# Nanobody design review: the Hcp1 interface

The target is an Hcp1 family type VI secretion system effector from Pseudomonadota.

Target sequence: MAVDMFLKLGDIKGESLAVGHTEEIEVLSWSWGCSQTGTTHTGTGGGTGTASVQDLTISKYVDKSSPTIVQSCCQGVHMPEAVLTLRKAGGNEPVEYLKITLKEVLVSSHSVGSGGGDQVAESITLNFAQFNMEYQPQDNTGAKKGGVVTGKWNIPKNTANCDSGPGASPSSSSSSRGSSSPRP

Starting nanobody, numbered sequentially along its chain: EVQLLESGGGEVQPGGSLRLSCAASGFTFSTYDMSWYRQAPGKQREWVSVIFQNGQTLYAESVKGRFTISRDNAKNTLYLQMSSLRAEDTAVYYCAKIRPAFIFWNRDSVDYWGQGTLVTVKP

Folding the sequences together gives this model.
């Protein structure tokens, strides 16, 4: 395998032994996407669109995290954070080249099944209020090249200001600023 | 449009080997789990093997140790290397693209099917 994939899901512990990701969930596959209903066409009602953000889908083996995940799904437990990390061999050291951080996370579905073999796989979906995707570019040797490139979104507020206090705290318009608003 | 085109089927003696291929197009191959299924005459279509996005594999007990699934993401191709073939392996073999919300390794998990390739193991 050329790429290791890890999910840190709140405080729920998986079985990873990887350095830096101990007791995280080992991920077999993941899928995610978004779409926009807006249009740039001329000539017809190309009104403003909205972003449609998919839940994050994770496939994993059943492990010690599985009963807690099932219970969390059934109870509707809201977790503060989940982090998906993709890591591969780099030049001198492994490179964590893609990281997706989710905020206000809910396990929206859980499915488990077996094809008759000795391992059981399951699929989970994660609903969330915010995401932050970070990509580390690499050169042709696999070493880090340049700084991390970031894309983020606050779904209920329909804005890239994920740390904005005002939507989050009406009384603290005084503490308000998007986290990326800045400076002078 | 999604297309899955199997090849490599044929007639083989017991104990023989075949390699099946499935050329995929119309989607980003590397981002999907892929699977082989088979259907023997008069039987329900049954799962054979899956290869996940990260390259891990699972096999039905009946083929474990004899069949090897693999993928070449650069060529958008799924493979099934079959060895130590038995008469009960005679079936039409189908390439399958698996839904992102993978639930069970049965045909309800399949997004698209290939047209199939026949493998006949002569008694």

All structures and changes in binding described here are computed predictions, not laboratory measurements.

## CDR2 and CDR3 against the target's strands

The first design carries L58F in CDR2, and predicted binding is far weaker than for the starting nanobody. The binder's Leu58 rests against target Tyr61. A phenylalanine could in principle pair with that ring, but the variant cannot be placed reliably on the target, so no contacts explain the loss. The starting design remains the current lead.

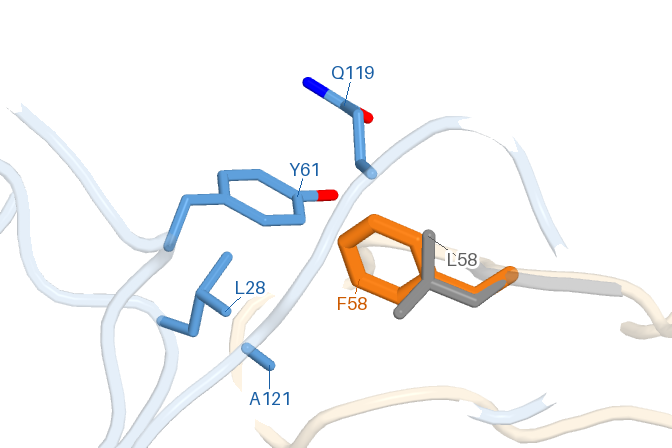
L58F laid onto the earlier design's pose, with the old side chain in gray, the new one in orange and target Leu28, Tyr61, Gln119 and Ala121 in blue. Throughout, dashed lines are the polar contacts of just the one model drawn; the text counts only contacts that most of the models share.

A101G, in CDR3, strengthens predicted binding and becomes the current lead. Ala101 only grazes target Thr57 and Ser123, whereas Gly101 hydrogen-bonds to Ser123 through its backbone. The binder's Gln56 also gains a hydrogen bond to target Tyr61. Losing the methyl group probably gives the loop the room or flexibility to bring its backbone up to the strand.

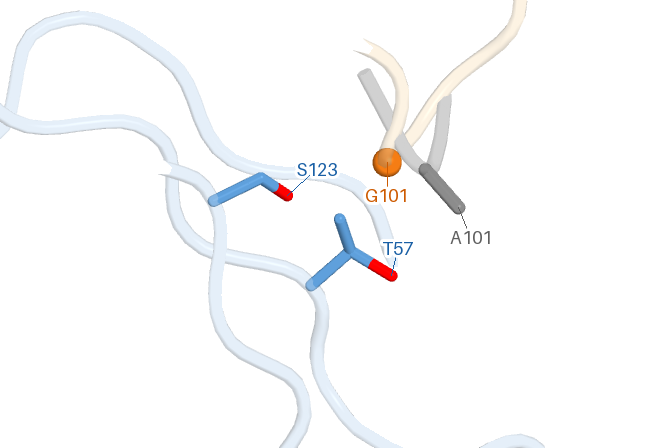
A101G beside target Thr57 and Ser123.

With Q53H in CDR2, predicted binding falls far below that of the current lead. Gln53 lies against target Ser29 and hydrogen-bonds to Trp30, including its backbone. Histidine is also polar, but its rigid ring may be unable to reproduce the reach of the glutamine amide. This is tentative, since the variant has no dependable modelled placement. Gln53 stays.

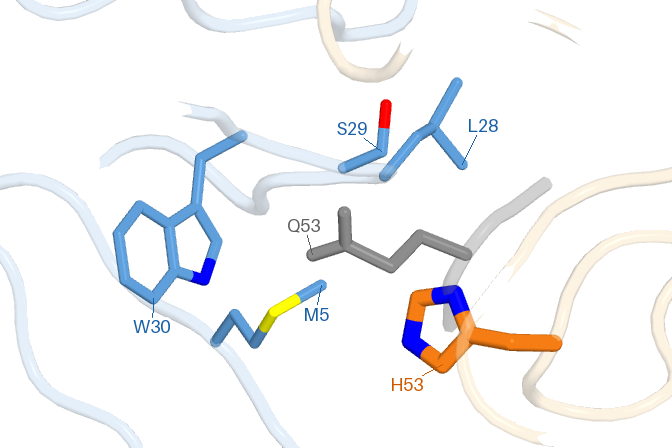
Q53H with target Met5, Leu28, Ser29 and Trp30.

L58F is next made on the Gly101 background, where predicted binding again becomes far weaker. In the current lead, Leu58 touches both Tyr61 and Gln119 of the target. The prediction finds no convincing arrangement for the variant, leaving the cause unclear. Gly101 is evidently not enough to accommodate the ring, and the design is set aside.

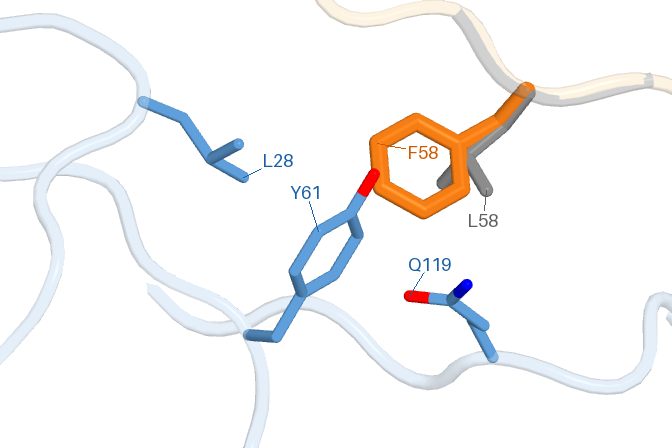
L58F overlaid on the earlier design's pose, near target Leu28, Tyr61 and Gln119.

F52M, also in CDR2, greatly weakens predicted binding and is dropped. Phe52 sets a broad, rigid, nonpolar surface against target Leu28. Methionine is hydrophobic too, but narrower and more flexible, so the shape of the ring may matter. The variant's position on the target is too uncertain to show what Met52 touches.

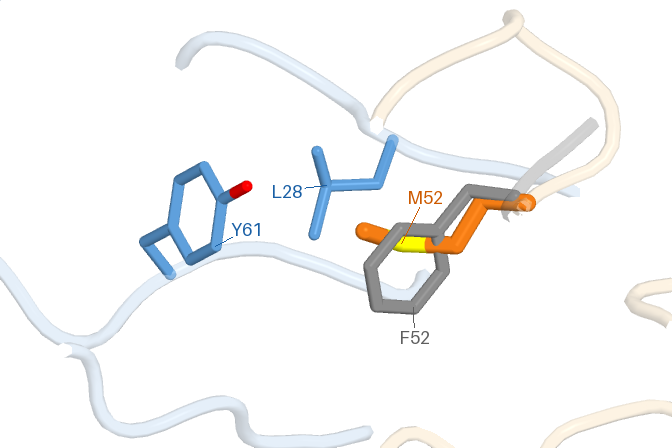
F52M overlaid on the earlier design's pose, near target Leu28 and Tyr61.

## Around target Ser29 and Trp30

The CDR1 mutation D33S gives weaker predicted binding. Asp33 hydrogen-bonds to target Ser29, while Ser33 hardly reaches it. Serine can form hydrogen bonds, but it is shorter and lacks the carboxylate that makes aspartate a good acceptor for a hydroxyl, which probably accounts for the loss. Asp33 is retained.

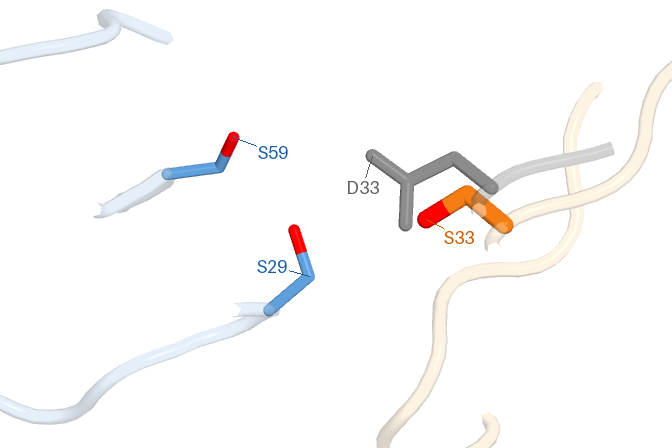
D33S beside target Ser29 and Ser59.

Q53L+L58I changes two CDR2 positions, and predicted binding is weaker than for the current lead. Leu53 still sits against target Ser29 but gives up the hydrogen bonds to Trp30. Ile58 keeps leucine's contacts with target Tyr61 and Gln119, although the binder's Gln56 loses its bond to Tyr61. The missing polar contacts are a plausible cause, but the effects of the two mutations cannot be separated. Neither is kept.

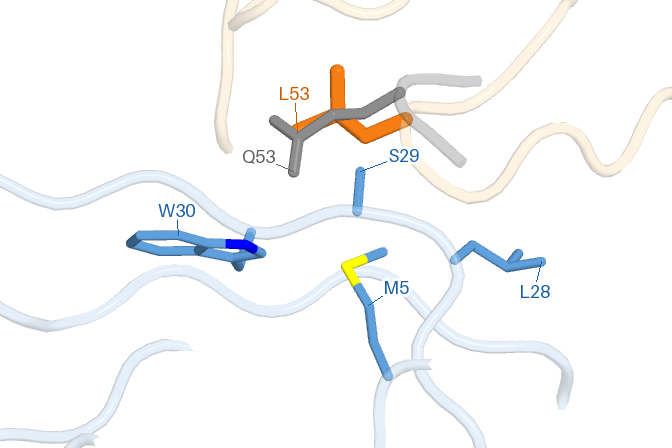
Q53L with target Met5, Leu28, Ser29 and Trp30.

Q53I leaves predicted binding essentially unchanged. Ile53 also lacks the bonds to target Trp30, but it touches Met5 as well as Ser29, and this nonpolar contact may compensate. CDR3 contacts shift too: the binder's Phe104 trades target Ala121 for Val112 and Gly113, and its Trp105 loses target Gly113 and Ser114. The Trp30 bonds thus appear replaceable, but with no clear gain the current lead keeps glutamine.

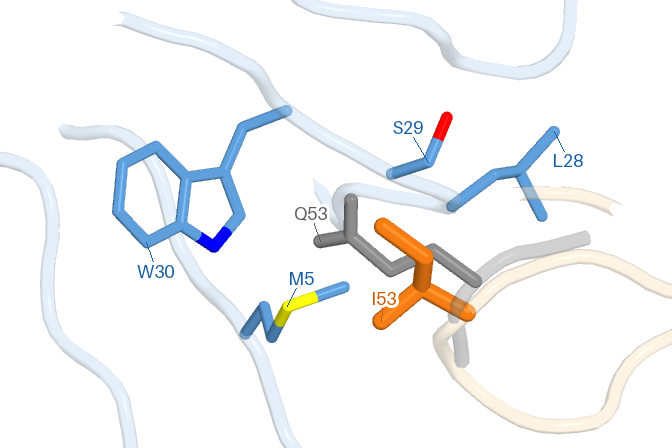
Q53I with target Met5, Leu28, Ser29 and Trp30.

## Around target Ala121, Tyr61 and Leu28

L58F+F104P pairs a CDR2 mutation with one in CDR3, and predicted binding is stronger. Phe58 keeps the contacts with target Tyr61 and Gln119 and extends to Ala121, which the binder's Phe104 previously touched. Pro104 makes no consistent contact with the target.

Because L58F alone is strongly disfavored in both designs containing Phe104, a reasonable inference is that the two rings compete for space and proline relieves the crowding. Proline may also reshape the loop. F104P is not tested alone, so the gain belongs to the pair, and both mutations enter the current lead.

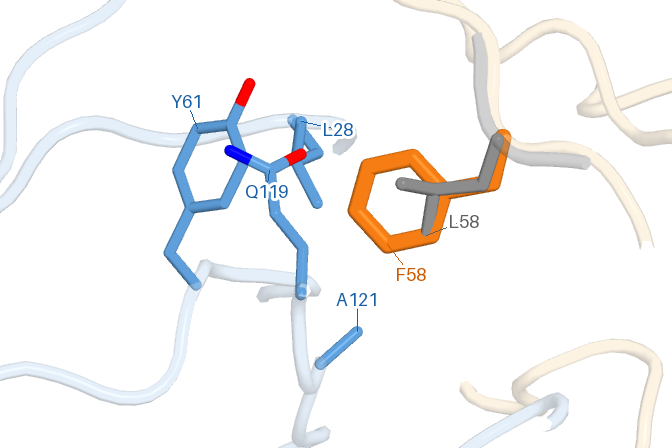
L58F with target Leu28, Tyr61, Gln119 and Ala121.

F52L makes predicted binding far weaker and is not carried forward. Where Phe52 rests firmly on target Leu28, Leu52 only brushes Leu28 and Tyr61. The binder's Asp33 loses its bond to target Ser29, and its Gln53 loses contact with Ser29 and the Trp30 backbone. CDR3 picks up backbone bonds to target Ser29 and Ser31 and a contact with Thr57, without making up the difference. Together with F52M, this suggests that the ring helps seat the neighboring polar residues.

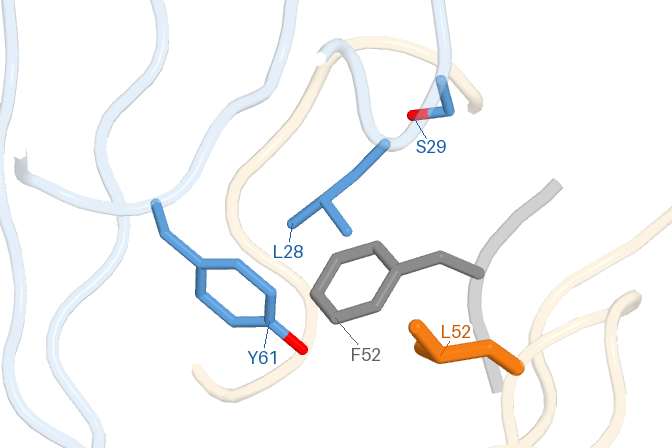
F52L beside target Leu28, Ser29 and Tyr61.

For Q53S, predicted binding is much weaker, so glutamine remains. Ser53 gives up the contacts with target Ser29 and Trp30 and merely skims Leu28. Next door, the binder's Asn54 loses its contact with target Met5 and its bonds to the Val27 and Leu28 backbone. New contacts elsewhere, including binder Glu61 against target Gly116, do not compensate. Since isoleucine is tolerated here, serine may simply be too small to hold this part of CDR2 in place.

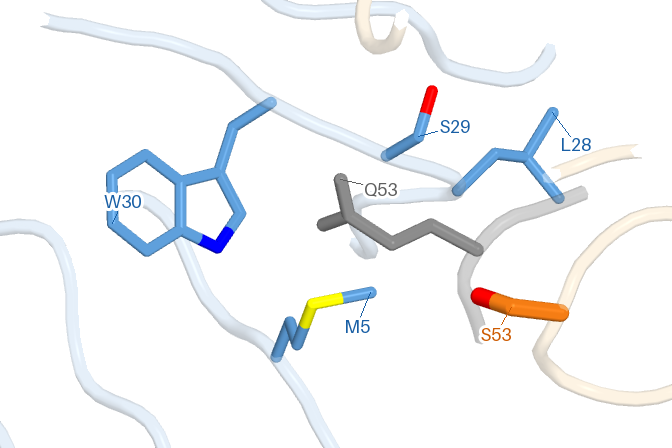
Q53S with target Met5, Leu28, Ser29 and Trp30.

## CDR3 at target Ser31 and Gly113 to Gly115

P100H makes no appreciable difference to predicted binding. Pro100 has only glancing contact with target Ser31 and Thr57, whereas His100 lies against Ser31 and hydrogen-bonds to it. The added contact does not explain the flat result, though losing proline's rigidity or stripping water from histidine might offset it. The current lead keeps Pro100.

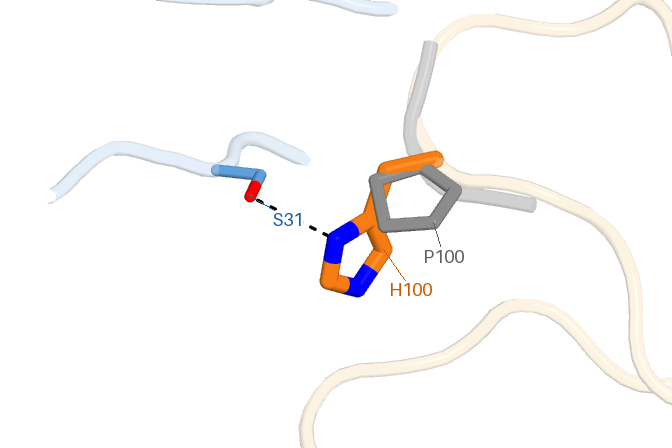
P100H beside target Ser31.

W105F yields stronger predicted binding and joins the current lead. Trp105 covers target Gly113, Ser114, Gly115 and Ala121 and hydrogen-bonds to the Gly113 backbone. Phe105 covers the same residues without that bond, and the binder's Ile103 gains contact with Gly113. Glycines leave a strand's backbone exposed, offering a flat surface for an aromatic ring. The smaller ring may fit it more easily while letting Ile103 move closer.

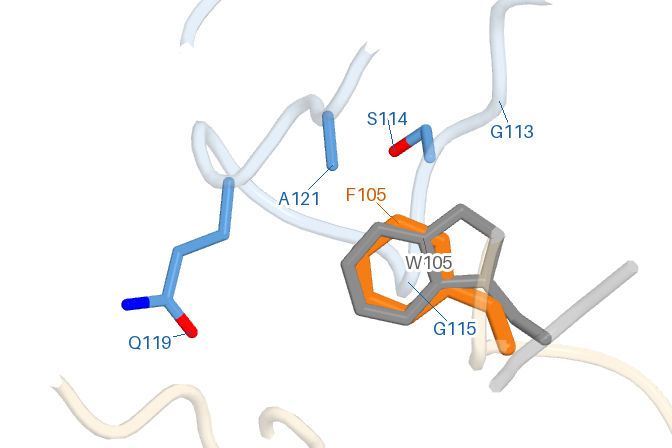
W105F with target Gly113, Ser114, Gly115, Gln119 and Ala121.

## CDR2 along target Val27 to Trp30

With N54P, predicted binding is far weaker, and the mutation is discarded. Asn54 hydrogen-bonds to the backbone of target Val27 and makes a backbone-to-backbone bond with Leu28. Pro54 touches target Met5 and Leu28 but makes neither bond, and the link from binder Gln56 to target Tyr61 also disappears. Proline has no backbone NH or side-chain amide and restricts the loop's shape, any of which could spoil this pairing.

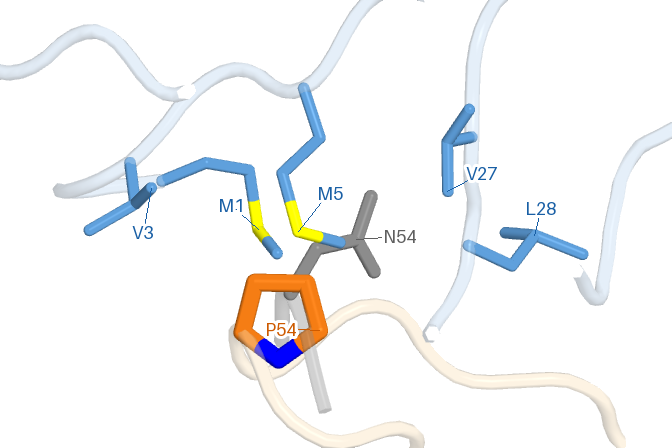
N54P with target Met1, Val3, Met5, Val27 and Leu28.

Q53F weakens predicted binding and leaves the current lead in place. Phe53 spreads across target Met5, Ser29 and Trp30 but lacks glutamine's hydrogen bonds. A new backbone bond from binder Thr57 to target Gln119 does not restore the balance. Isoleucine also reaches Met5 and carries no such penalty, so the ring's bulk or shape is a likelier problem than its nonpolar character.

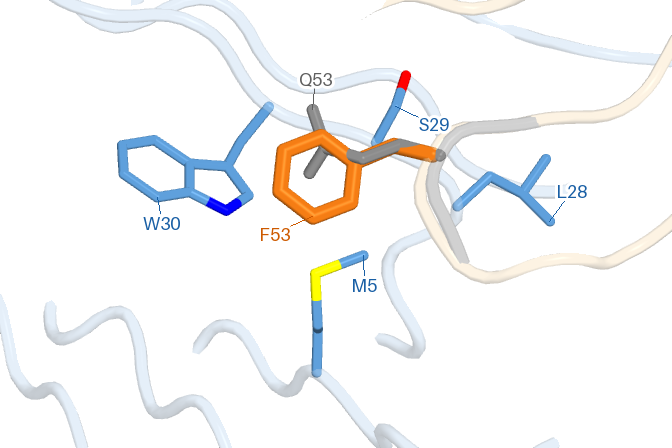
Q53F with target Met5, Leu28, Ser29 and Trp30.

## What the target wants from a binder

The best design overall is A101G+L58F+F104P+W105F. Its predicted binding is far stronger than that of the starting nanobody, and its interface is modelled with confidence.

Final sequence: EVQLLESGGGEVQPGGSLRLSCAASGFTFSTYDMSWYRQAPGKQREWVSVIFQNGQTFYAESVKGRFTISRDNAKNTLYLQMSSLRAEDTAVYYCAKIRPGFIPFNRDSVDYWGQGTLVTVKP

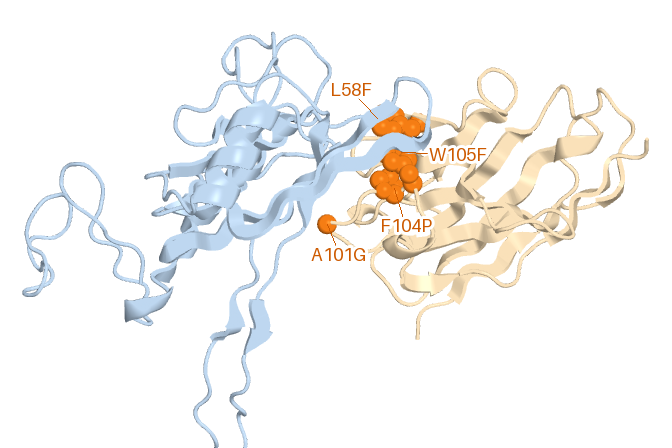
The whole final complex, with the target in pale blue, the binder in pale orange and side chains that differ from the start as orange spheres.

Along the target's Val27 to Trp30 stretch, the predictions favor keeping the binder's original contacts: Asp33 as an acceptor for Ser29, the Phe52 ring on Leu28, Gln53 bonded to Trp30, and Asn54 paired with the Val27 and Leu28 backbone. Isoleucine is the only tested alternative that matches glutamine at position 53. Nearby, binder Gln56 bonds to target Tyr61.

Along the target's Ser111 to Ser123 stretch, they favor a close fit from CDR3: a minimal Gly101 whose backbone reaches Ser123, a nonpolar Ile103 lying across both strands, and a flat Phe105 over Gly113 to Gly115. Binder Phe58 suits target Tyr61 and Gln119 when accompanied by Pro104. Further contacts, untested by mutation, join binder Trp47 to target Gly115, the binder's Tyr59 backbone to target Gln119, and binder Lys64 to target Asp118 in a salt bridge.

In the binder, the predictions disfavor serine at 33, methionine or leucine at 52, serine, histidine or phenylalanine at 53, proline at 54, and Phe58 alongside Phe104. In CDR3 they appear to favor fit over hydrogen bonding for its own sake: His100 adds a bond without benefit, while Phe105 gives one up and is predicted to bind more strongly.